# Mutating a nanobody against a YcgL domain protein

Target, the YcgL domain-containing protein BN874_830011 from Gammaproteobacteria: MQCAIYKSRRKQDTYLYLATKDDFSHIPDPLLKLIGEPVHVMDLDLSPERKLAREDVAEVLRNLRERGWHLQMPRQDDPLAIRH

Starting nanobody: EVQLVESGGGLVQPGGSLRLSCAASGFTLSSYITYWVRQAPGKGLEWVSEISPSTGSTKYPQSVRGRFTISRDNAKNTLYLQMNSLRPEDTAVYYCAKGPGDVGIIVLNDPNLVRGQGTLVTVSS

In silico complex, binder last:
Amino acid sequence: MQCAIYKSRRKQDTYLYLATKDDFSHIPDPLLKLIGEPVHVMDLDLSPERKLAREDVAEVLRNLRERGWHLQMPRQDDPLAIRH
Amino acid sequence: EVQLVESGGGLVQPGGSLRLSCAASGFTLSSYITYWVRQAPGKGLEWVSEISPSTGSTKYPQSVRGRFTISRDNAKNTLYLQMNSLRPEDTAVYYCAKGPGDVGIIVLNDPNLVRGQGTLVTVSS
């Protein structure tokens, strides 16, 4: 499955995956406000056997098929992240 | 030619510490997100740390958080992994890897992944 990946200008280390390149029509307005106008940084061909470092590829593929987008956010070096 | 060479692996007892080094050539560490990944015997590759070139921000999975520290020396173009409180389940070949840029997305099992040949860490009594 091809997807296009965009980097947020507002949120550090935040990436939006789109099932259709440049199609932001399925993105909820609160999410667009959060990430701003993201910049295309790469295209990626994903399949169930590929392994992403920080994301579960099965979850990414499910989100791309079902809603057309997936959000990757920092989880682990945020000092305010849930620790327990 | 881009090249990464890991060193510093060895045999250590549970609770011990090791410091791994990764000498990089053909690119500058200050321009790319770089990673430590590991492969335990009979297992797939697992991401264990990441460092951002622009912010210096570091990231770790829960399995190593608080025990492992990634760092870099831009003058020596060398990446480090300080491993403390080592456990038998940390036994693996450790690789450093270069990302596609200042982009925090990497496919661990991509045959074109830029990484070294690895250094073996064995944690055993």

The binder's CDR3 loop pairs with the backbone of target Lys51 and Ala53 and rests Ile105 on target Ile5, Tyr15, Tyr17 and Met42. CDR2 faces the target's charged Asp13 and Arg54.

Numbering is sequential along each chain, with no antibody scheme. All structures and binding effects are computed rather than measured, so they may be mistaken.

## 1. Positions 106 and 107

How would binding shift with isoleucine 106 to valine and valine 107 to tyrosine?

Prediction: It would likely weaken greatly, so the parent sequence, the best so far, stays. Binder Ile106 lies against target Ala53, and Val107 against target Leu44 and Arg50. The new design has no reliable bound structure. Tyrosine may be too bulky, but neither mutation is isolated.

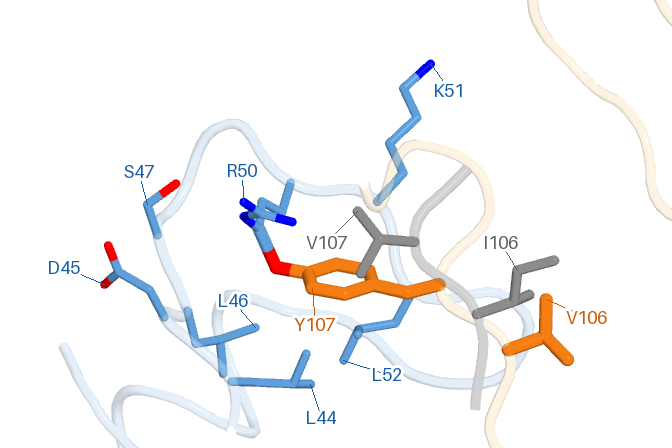
Isoleucine 106 to valine and valine 107 to tyrosine, with old side chains gray, new ones orange, and target residues including Leu44 and Arg50 blue. Each close-up shows one of several predicted models, with close polar atoms joined by dashes; the discussion ignores those that don't recur across predictions.

## 2. Position 59

Does lysine 59 to tyrosine strengthen, weaken or preserve binding?

Prediction: Strengthens, by this estimate, and the mutation is kept. The lysine forms a salt bridge with target Asp13 and touches Arg54. Tyrosine lies against target Asp13 and Pro74, while binder Ser57 gains a hydrogen bond to target Gln12. An aromatic ring against proline may be worth more than the charge pair.

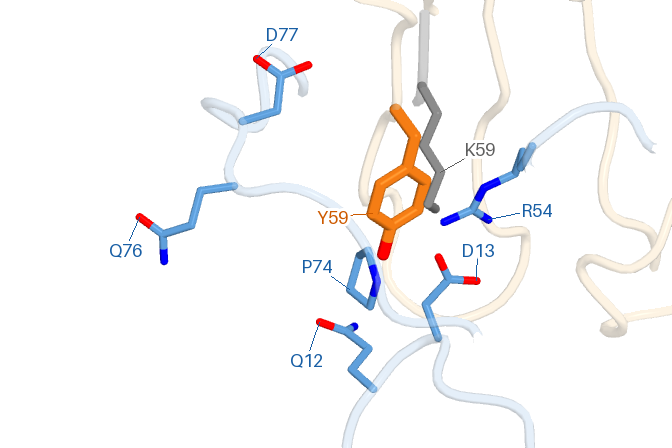
Lysine 59 to tyrosine, with target Gln12, Asp13, Arg54 and Pro74.

## 3. Position 52

Does the serine 52 to tyrosine design outperform the parent sequence?

Prediction: No, they perform alike, and serine stays. Serine has no lasting target contact, whereas tyrosine hydrogen-bonds to target Asp13 and Tyr15, and binder Tyr59 gains a bond to target Gln12. Binder Arg65, however, loses its salt bridge to target Asp77, perhaps offsetting these gains.

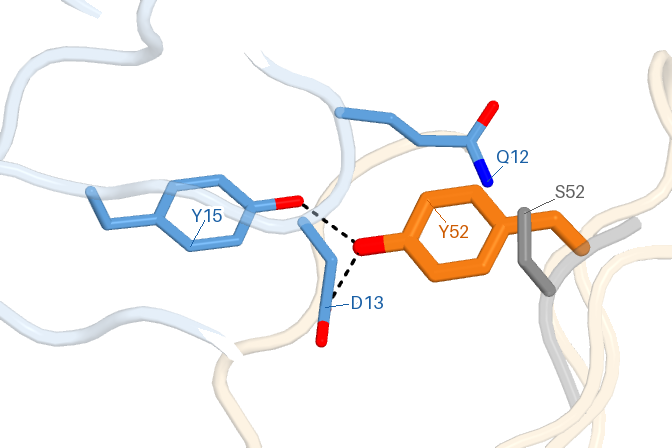
Serine 52 to tyrosine, with target Gln12, Asp13 and Tyr15.

## 4. Position 33

How would binding shift if the binder took on isoleucine 33 to leucine?

Prediction: It would probably not shift, and the parent sequence stays. This CDR1 isoleucine only grazes target Tyr15, and leucine makes no consistent contact. Binder Arg65 loses contact with target Asp77, and Asp110 its salt bridge to target Arg50, without evident cost.

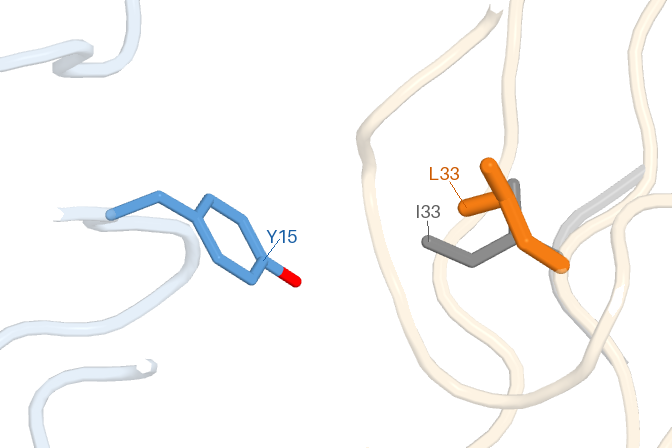
Isoleucine 33 to leucine, with target Tyr15.

## 5. Positions 50 and 52

Do glutamate 50 to aspartate and serine 52 to tyrosine together strengthen, weaken or preserve binding?

Prediction: They strengthen it, by this estimate, and both are kept. Binder Glu50 forms a salt bridge with target Arg54 but sits near the negative Asp13. The shorter aspartate keeps the bridge without that close approach. Binder Tyr52 again bonds to target Asp13 and Tyr15, and Tyr59 now meets target Arg54. Since Tyr52 alone is neutral, Asp50 seems to make the difference, perhaps by easing repulsion or accommodating the ring.

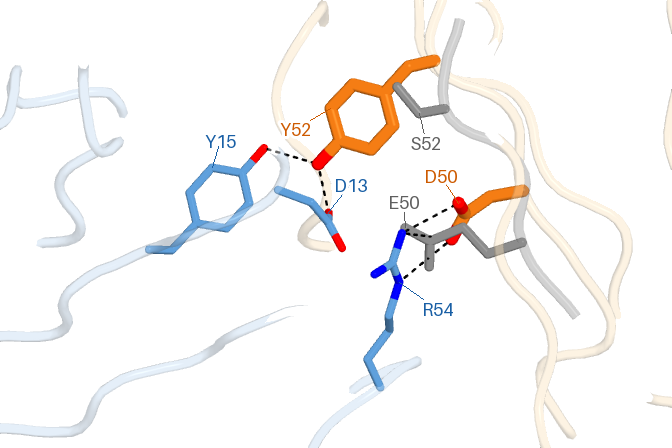
Glutamate 50 to aspartate and serine 52 to tyrosine, with target Asp13, Tyr15 and Arg54.

## 6. Position 102

Does the aspartate 102 to tyrosine design outperform the parent sequence?

Prediction: No, it underperforms and is dropped. In CDR3, Asp102 holds target Lys7 through a salt bridge and a backbone hydrogen bond. Tyrosine loses both and only brushes target Tyr15, which is probably too little compensation.

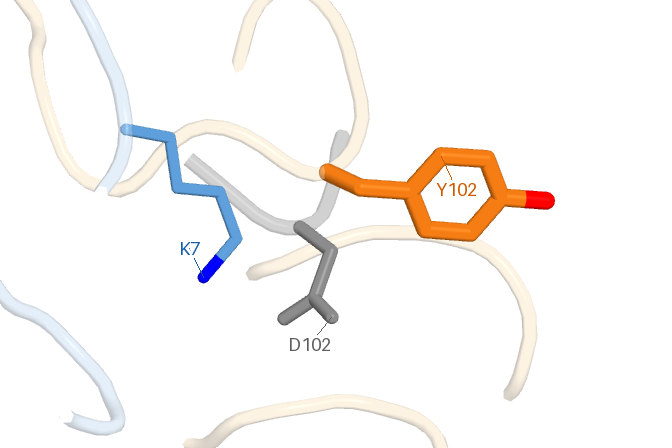
Aspartate 102 to tyrosine, with target Lys7.

## 7. Positions 55 and 59

How would binding respond to threonine 55 to serine plus tyrosine 59 to lysine?

Prediction: It would likely weaken, so neither is kept. Either residue at 55 only skims target Gln12. Binder Tyr59 bonds to that glutamine and lies against target Asp13, Arg54 and Pro74, whereas lysine makes only glancing contacts. Although binder Tyr52 picks up target Arg54, design 2 suggests that losing the ring at 59 is costly.

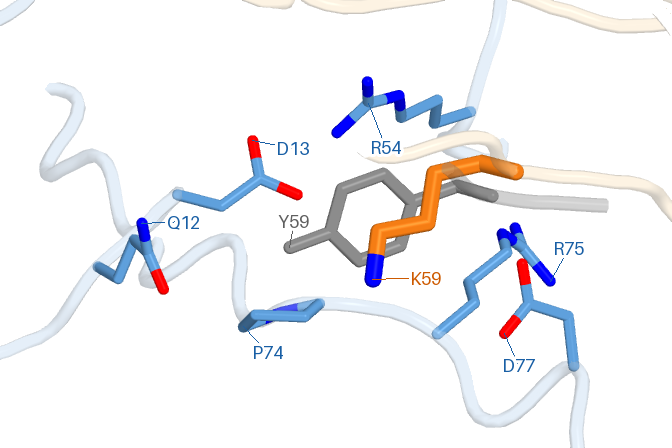
Tyrosine 59 to lysine, with target Gln12, Asp13, Arg54 and Pro74.

## 8. Positions 59 and 109

Do tyrosine 59 to histidine and asparagine 109 to glutamine strengthen, weaken or preserve binding?

Prediction: They weaken it greatly, by this estimate, and are discarded. In the parent sequence, Tyr59 covers target Asp13, Arg54 and Pro74, while Asn109 hydrogen-bonds to the backbone of target Glu49 and Lys51. The new design cannot be placed reliably, and either mutation could be responsible.

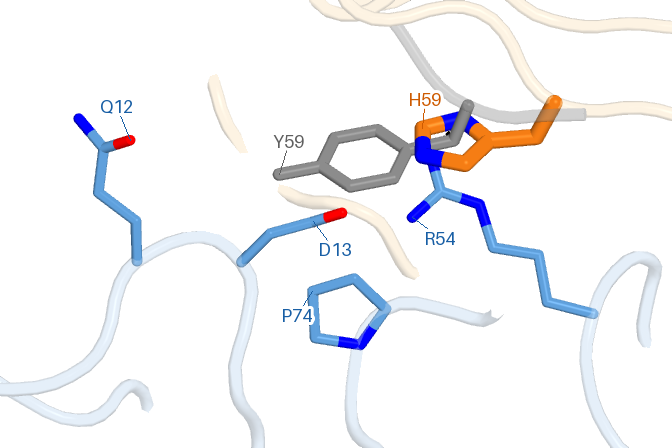
Tyrosine 59 to histidine, with target Gln12, Asp13, Arg54 and Pro74.

## 9. Position 107

Does the valine 107 to lysine design outperform the parent sequence?

Prediction: No, it falls far behind, and valine stays. Binder Val107 nestles against target Leu44 and Arg50, and with lysine no dependable complex emerges. A long, positive side chain probably fits poorly between a leucine and an arginine.

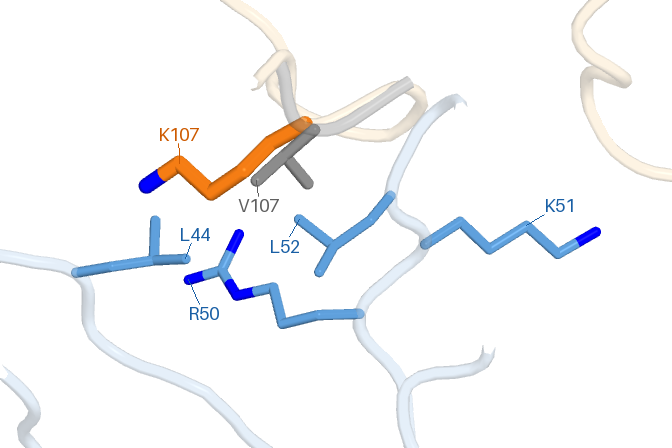
Valine 107 to lysine, with target Leu44, Arg50, Lys51 and Leu52.

## 10. Position 109

How would binding shift with asparagine 109 to aspartate?

Prediction: It would likely weaken, so asparagine stays. Aspartate keeps the hydrogen bond to the backbone of target Lys51 but loses the one to Glu49, plausibly because it lacks the amide's donor group. It gains a salt bridge to target Arg50, but binder Asp110 loses its own.

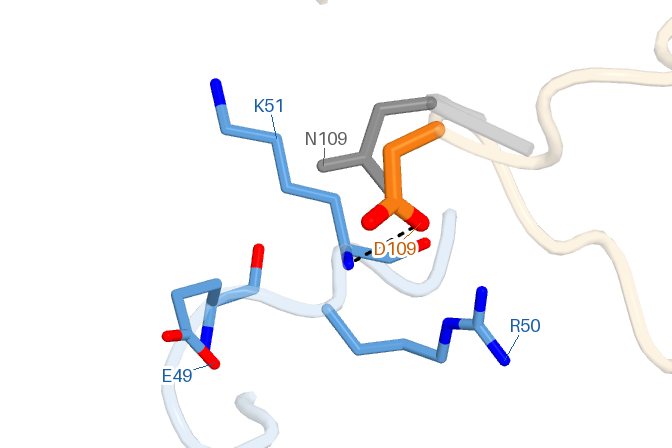
Asparagine 109 to aspartate, with target Glu49, Arg50 and Lys51.

## 11. Position 109

Does asparagine 109 to tryptophan strengthen, weaken or preserve binding?

Prediction: Weakens sharply, by this estimate, and the design is dropped. Tryptophan leans on target Lys51 but makes none of asparagine's bonds to the target backbone, and binder Asp102 lets go of target Lys7. Bulk apparently cannot replace a small, well-placed amide.

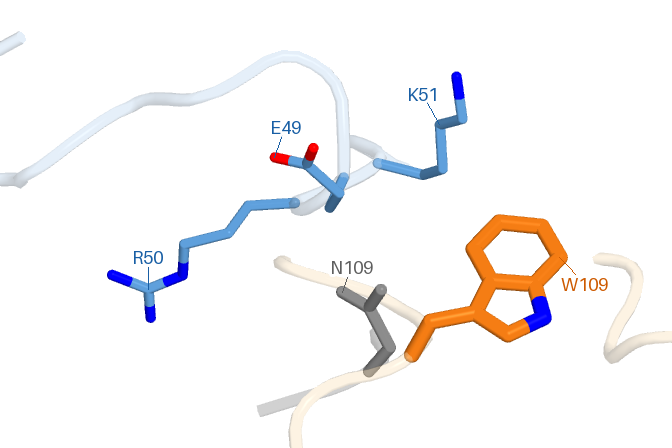
Asparagine 109 to tryptophan, with target Glu49, Arg50 and Lys51.

## 12. Positions 50 and 52

Does a design with aspartate 50 to tyrosine and tyrosine 52 to methionine outperform the parent sequence?

Prediction: No, it underperforms and is set aside. Binder Tyr50 hydrogen-bonds to target Asp13 and Arg54, but the salt bridge is gone. Methionine loses the bonds to target Asp13 and Tyr15, and binder Tyr59 trades target Arg54 and Pro74 for Ala81. Any of these changes could contribute.

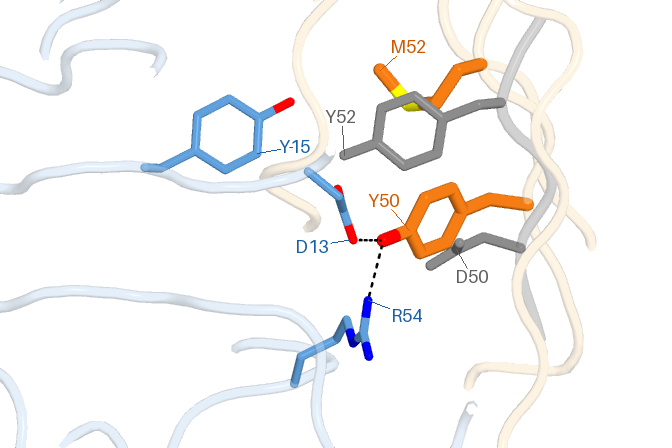
Aspartate 50 to tyrosine and tyrosine 52 to methionine, with target Asp13, Tyr15 and Arg54.

## 13. Positions 102 and 109

How would binding shift with aspartate 102 to tryptophan and asparagine 109 to glutamine?

Prediction: It would likely weaken greatly, and the parent sequence stays. The mutations replace the partners of target Lys7 and of the Glu49 and Lys51 backbone, and no trustworthy complex results. Glutamine also appears in design 8, so its extra length is suspect, though it is never tested alone.

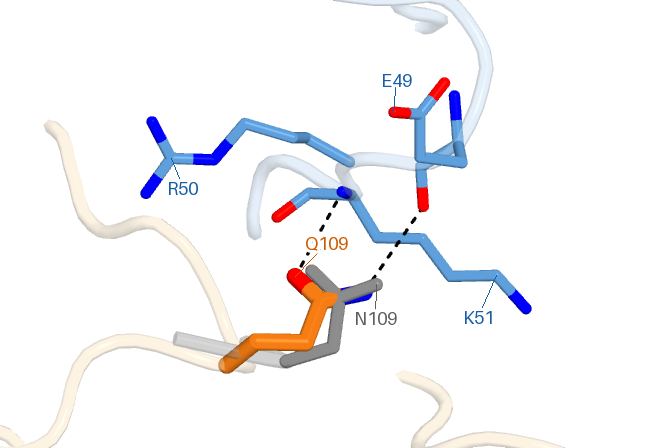
Asparagine 109 to glutamine, with target Glu49, Arg50 and Lys51.

## 14. Position 104

Does glycine 104 to proline strengthen, weaken or preserve binding?

Prediction: Strengthens, by this estimate, and proline is kept. The glycine backbone hydrogen-bonds to target Tyr15 and Gln72. Proline retains the Gln72 bond and sets its ring against target Tyr15 and Arg54, while binder Tyr35 reaches target Ala53. Added packing, and perhaps a stiffer CDR3, seem to outweigh the lost contacts of binder Asp102 with target Lys7 and binder Val107 with target Leu44.

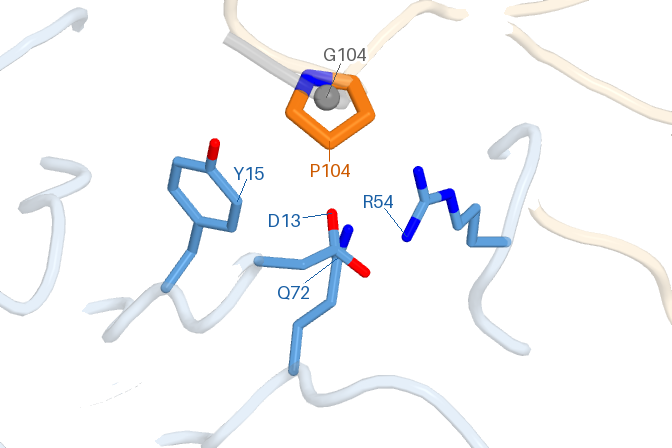
Glycine 104 to proline, with target Tyr15, Arg54 and Gln72.

## 15. Positions 57 and 59

Does a design with serine 57 to glycine and tyrosine 59 to lysine outperform the parent sequence?

Prediction: No, it underperforms, and neither is kept. Glycine forfeits serine's hydrogen bond to target Gln12. Lysine touches target Arg54, Pro74 and Arg75 but leaves Asp13, and binder Tyr52 swaps its bond to target Tyr15 for one to Arg54. Lysine also trails tyrosine in design 2, but glycine may share the cost.

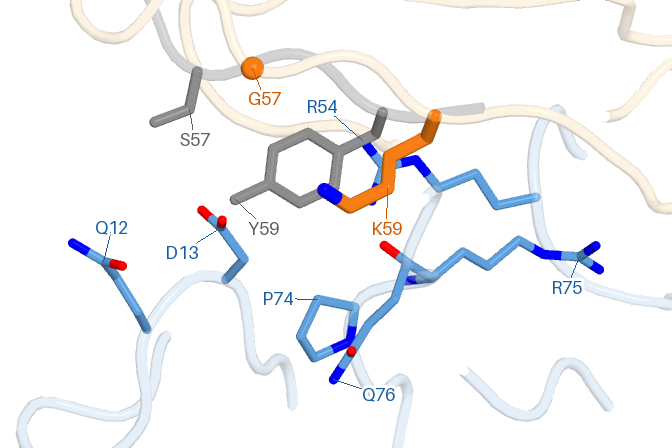
Serine 57 to glycine and tyrosine 59 to lysine, with target Gln12, Asp13, Arg54 and Pro74.

## 16. Position 106

How would binding shift if the binder took on isoleucine 106 to tryptophan?

Prediction: It would likely weaken greatly, so isoleucine stays. The backbone hydrogen bond to target Ala53 survives, but the packing against that residue disappears. The large ring probably cannot settle where isoleucine fits.

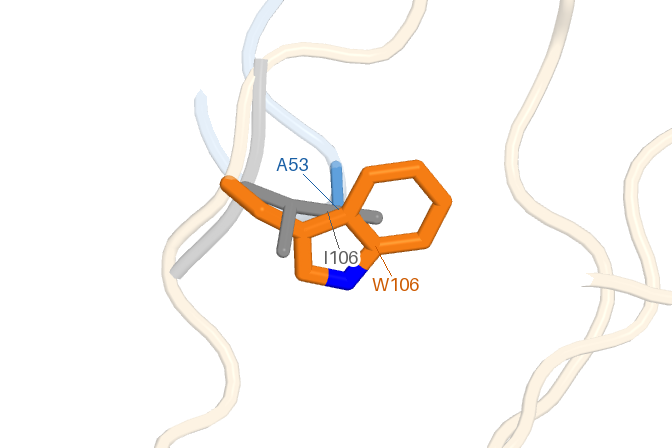
Isoleucine 106 to tryptophan, with target Ala53.

## What the target wants from a binder

The best overall is design 14: EVQLVESGGGLVQPGGSLRLSCAASGFTLSSYITYWVRQAPGKGLEWVSDIYPSTGSTYYPQSVRGRFTISRDNAKNTLYLQMNSLRPEDTAVYYCAKGPGDVPIIVLNDPNLVRGQGTLVTVSS

It carries glutamate 50 to aspartate, serine 52 to tyrosine, lysine 59 to tyrosine and glycine 104 to proline. It is predicted to bind far better than the starting nanobody, with a confidently modelled interface.

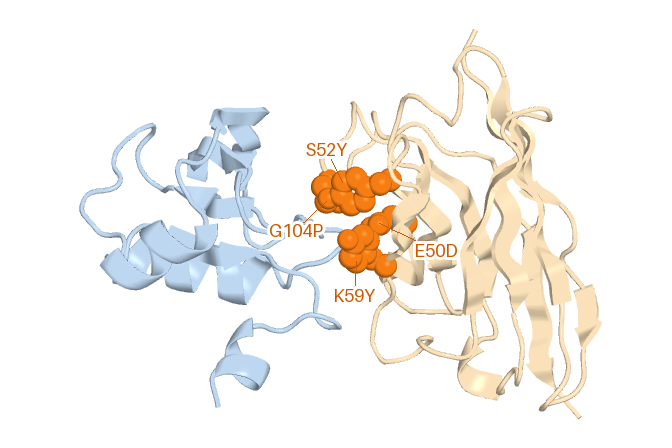
The final complex, with the target pale blue, the binder pale orange and the mutated side chains as orange spheres.

In CDR3, the predictions favor proline at 104, compact branched side chains at 106 and 107, and asparagine at 109 to bond with the target backbone. Binder Ile105 covers the hydrophobic patch and Leu108 pairs with target Lys51, though neither is varied.

In CDR2, they favor a short acid at 50 facing target Arg54, combined with tyrosine at 52 for target Asp13 and Tyr15, and tyrosine at 59 against target Pro74.

They disfavor lysine at 59 or 107, tryptophan at 106, aromatic replacement of Asp102, and every tested substitute for Asn109. A new salt bridge or hydrogen bond is no sure gain when it displaces an existing contact.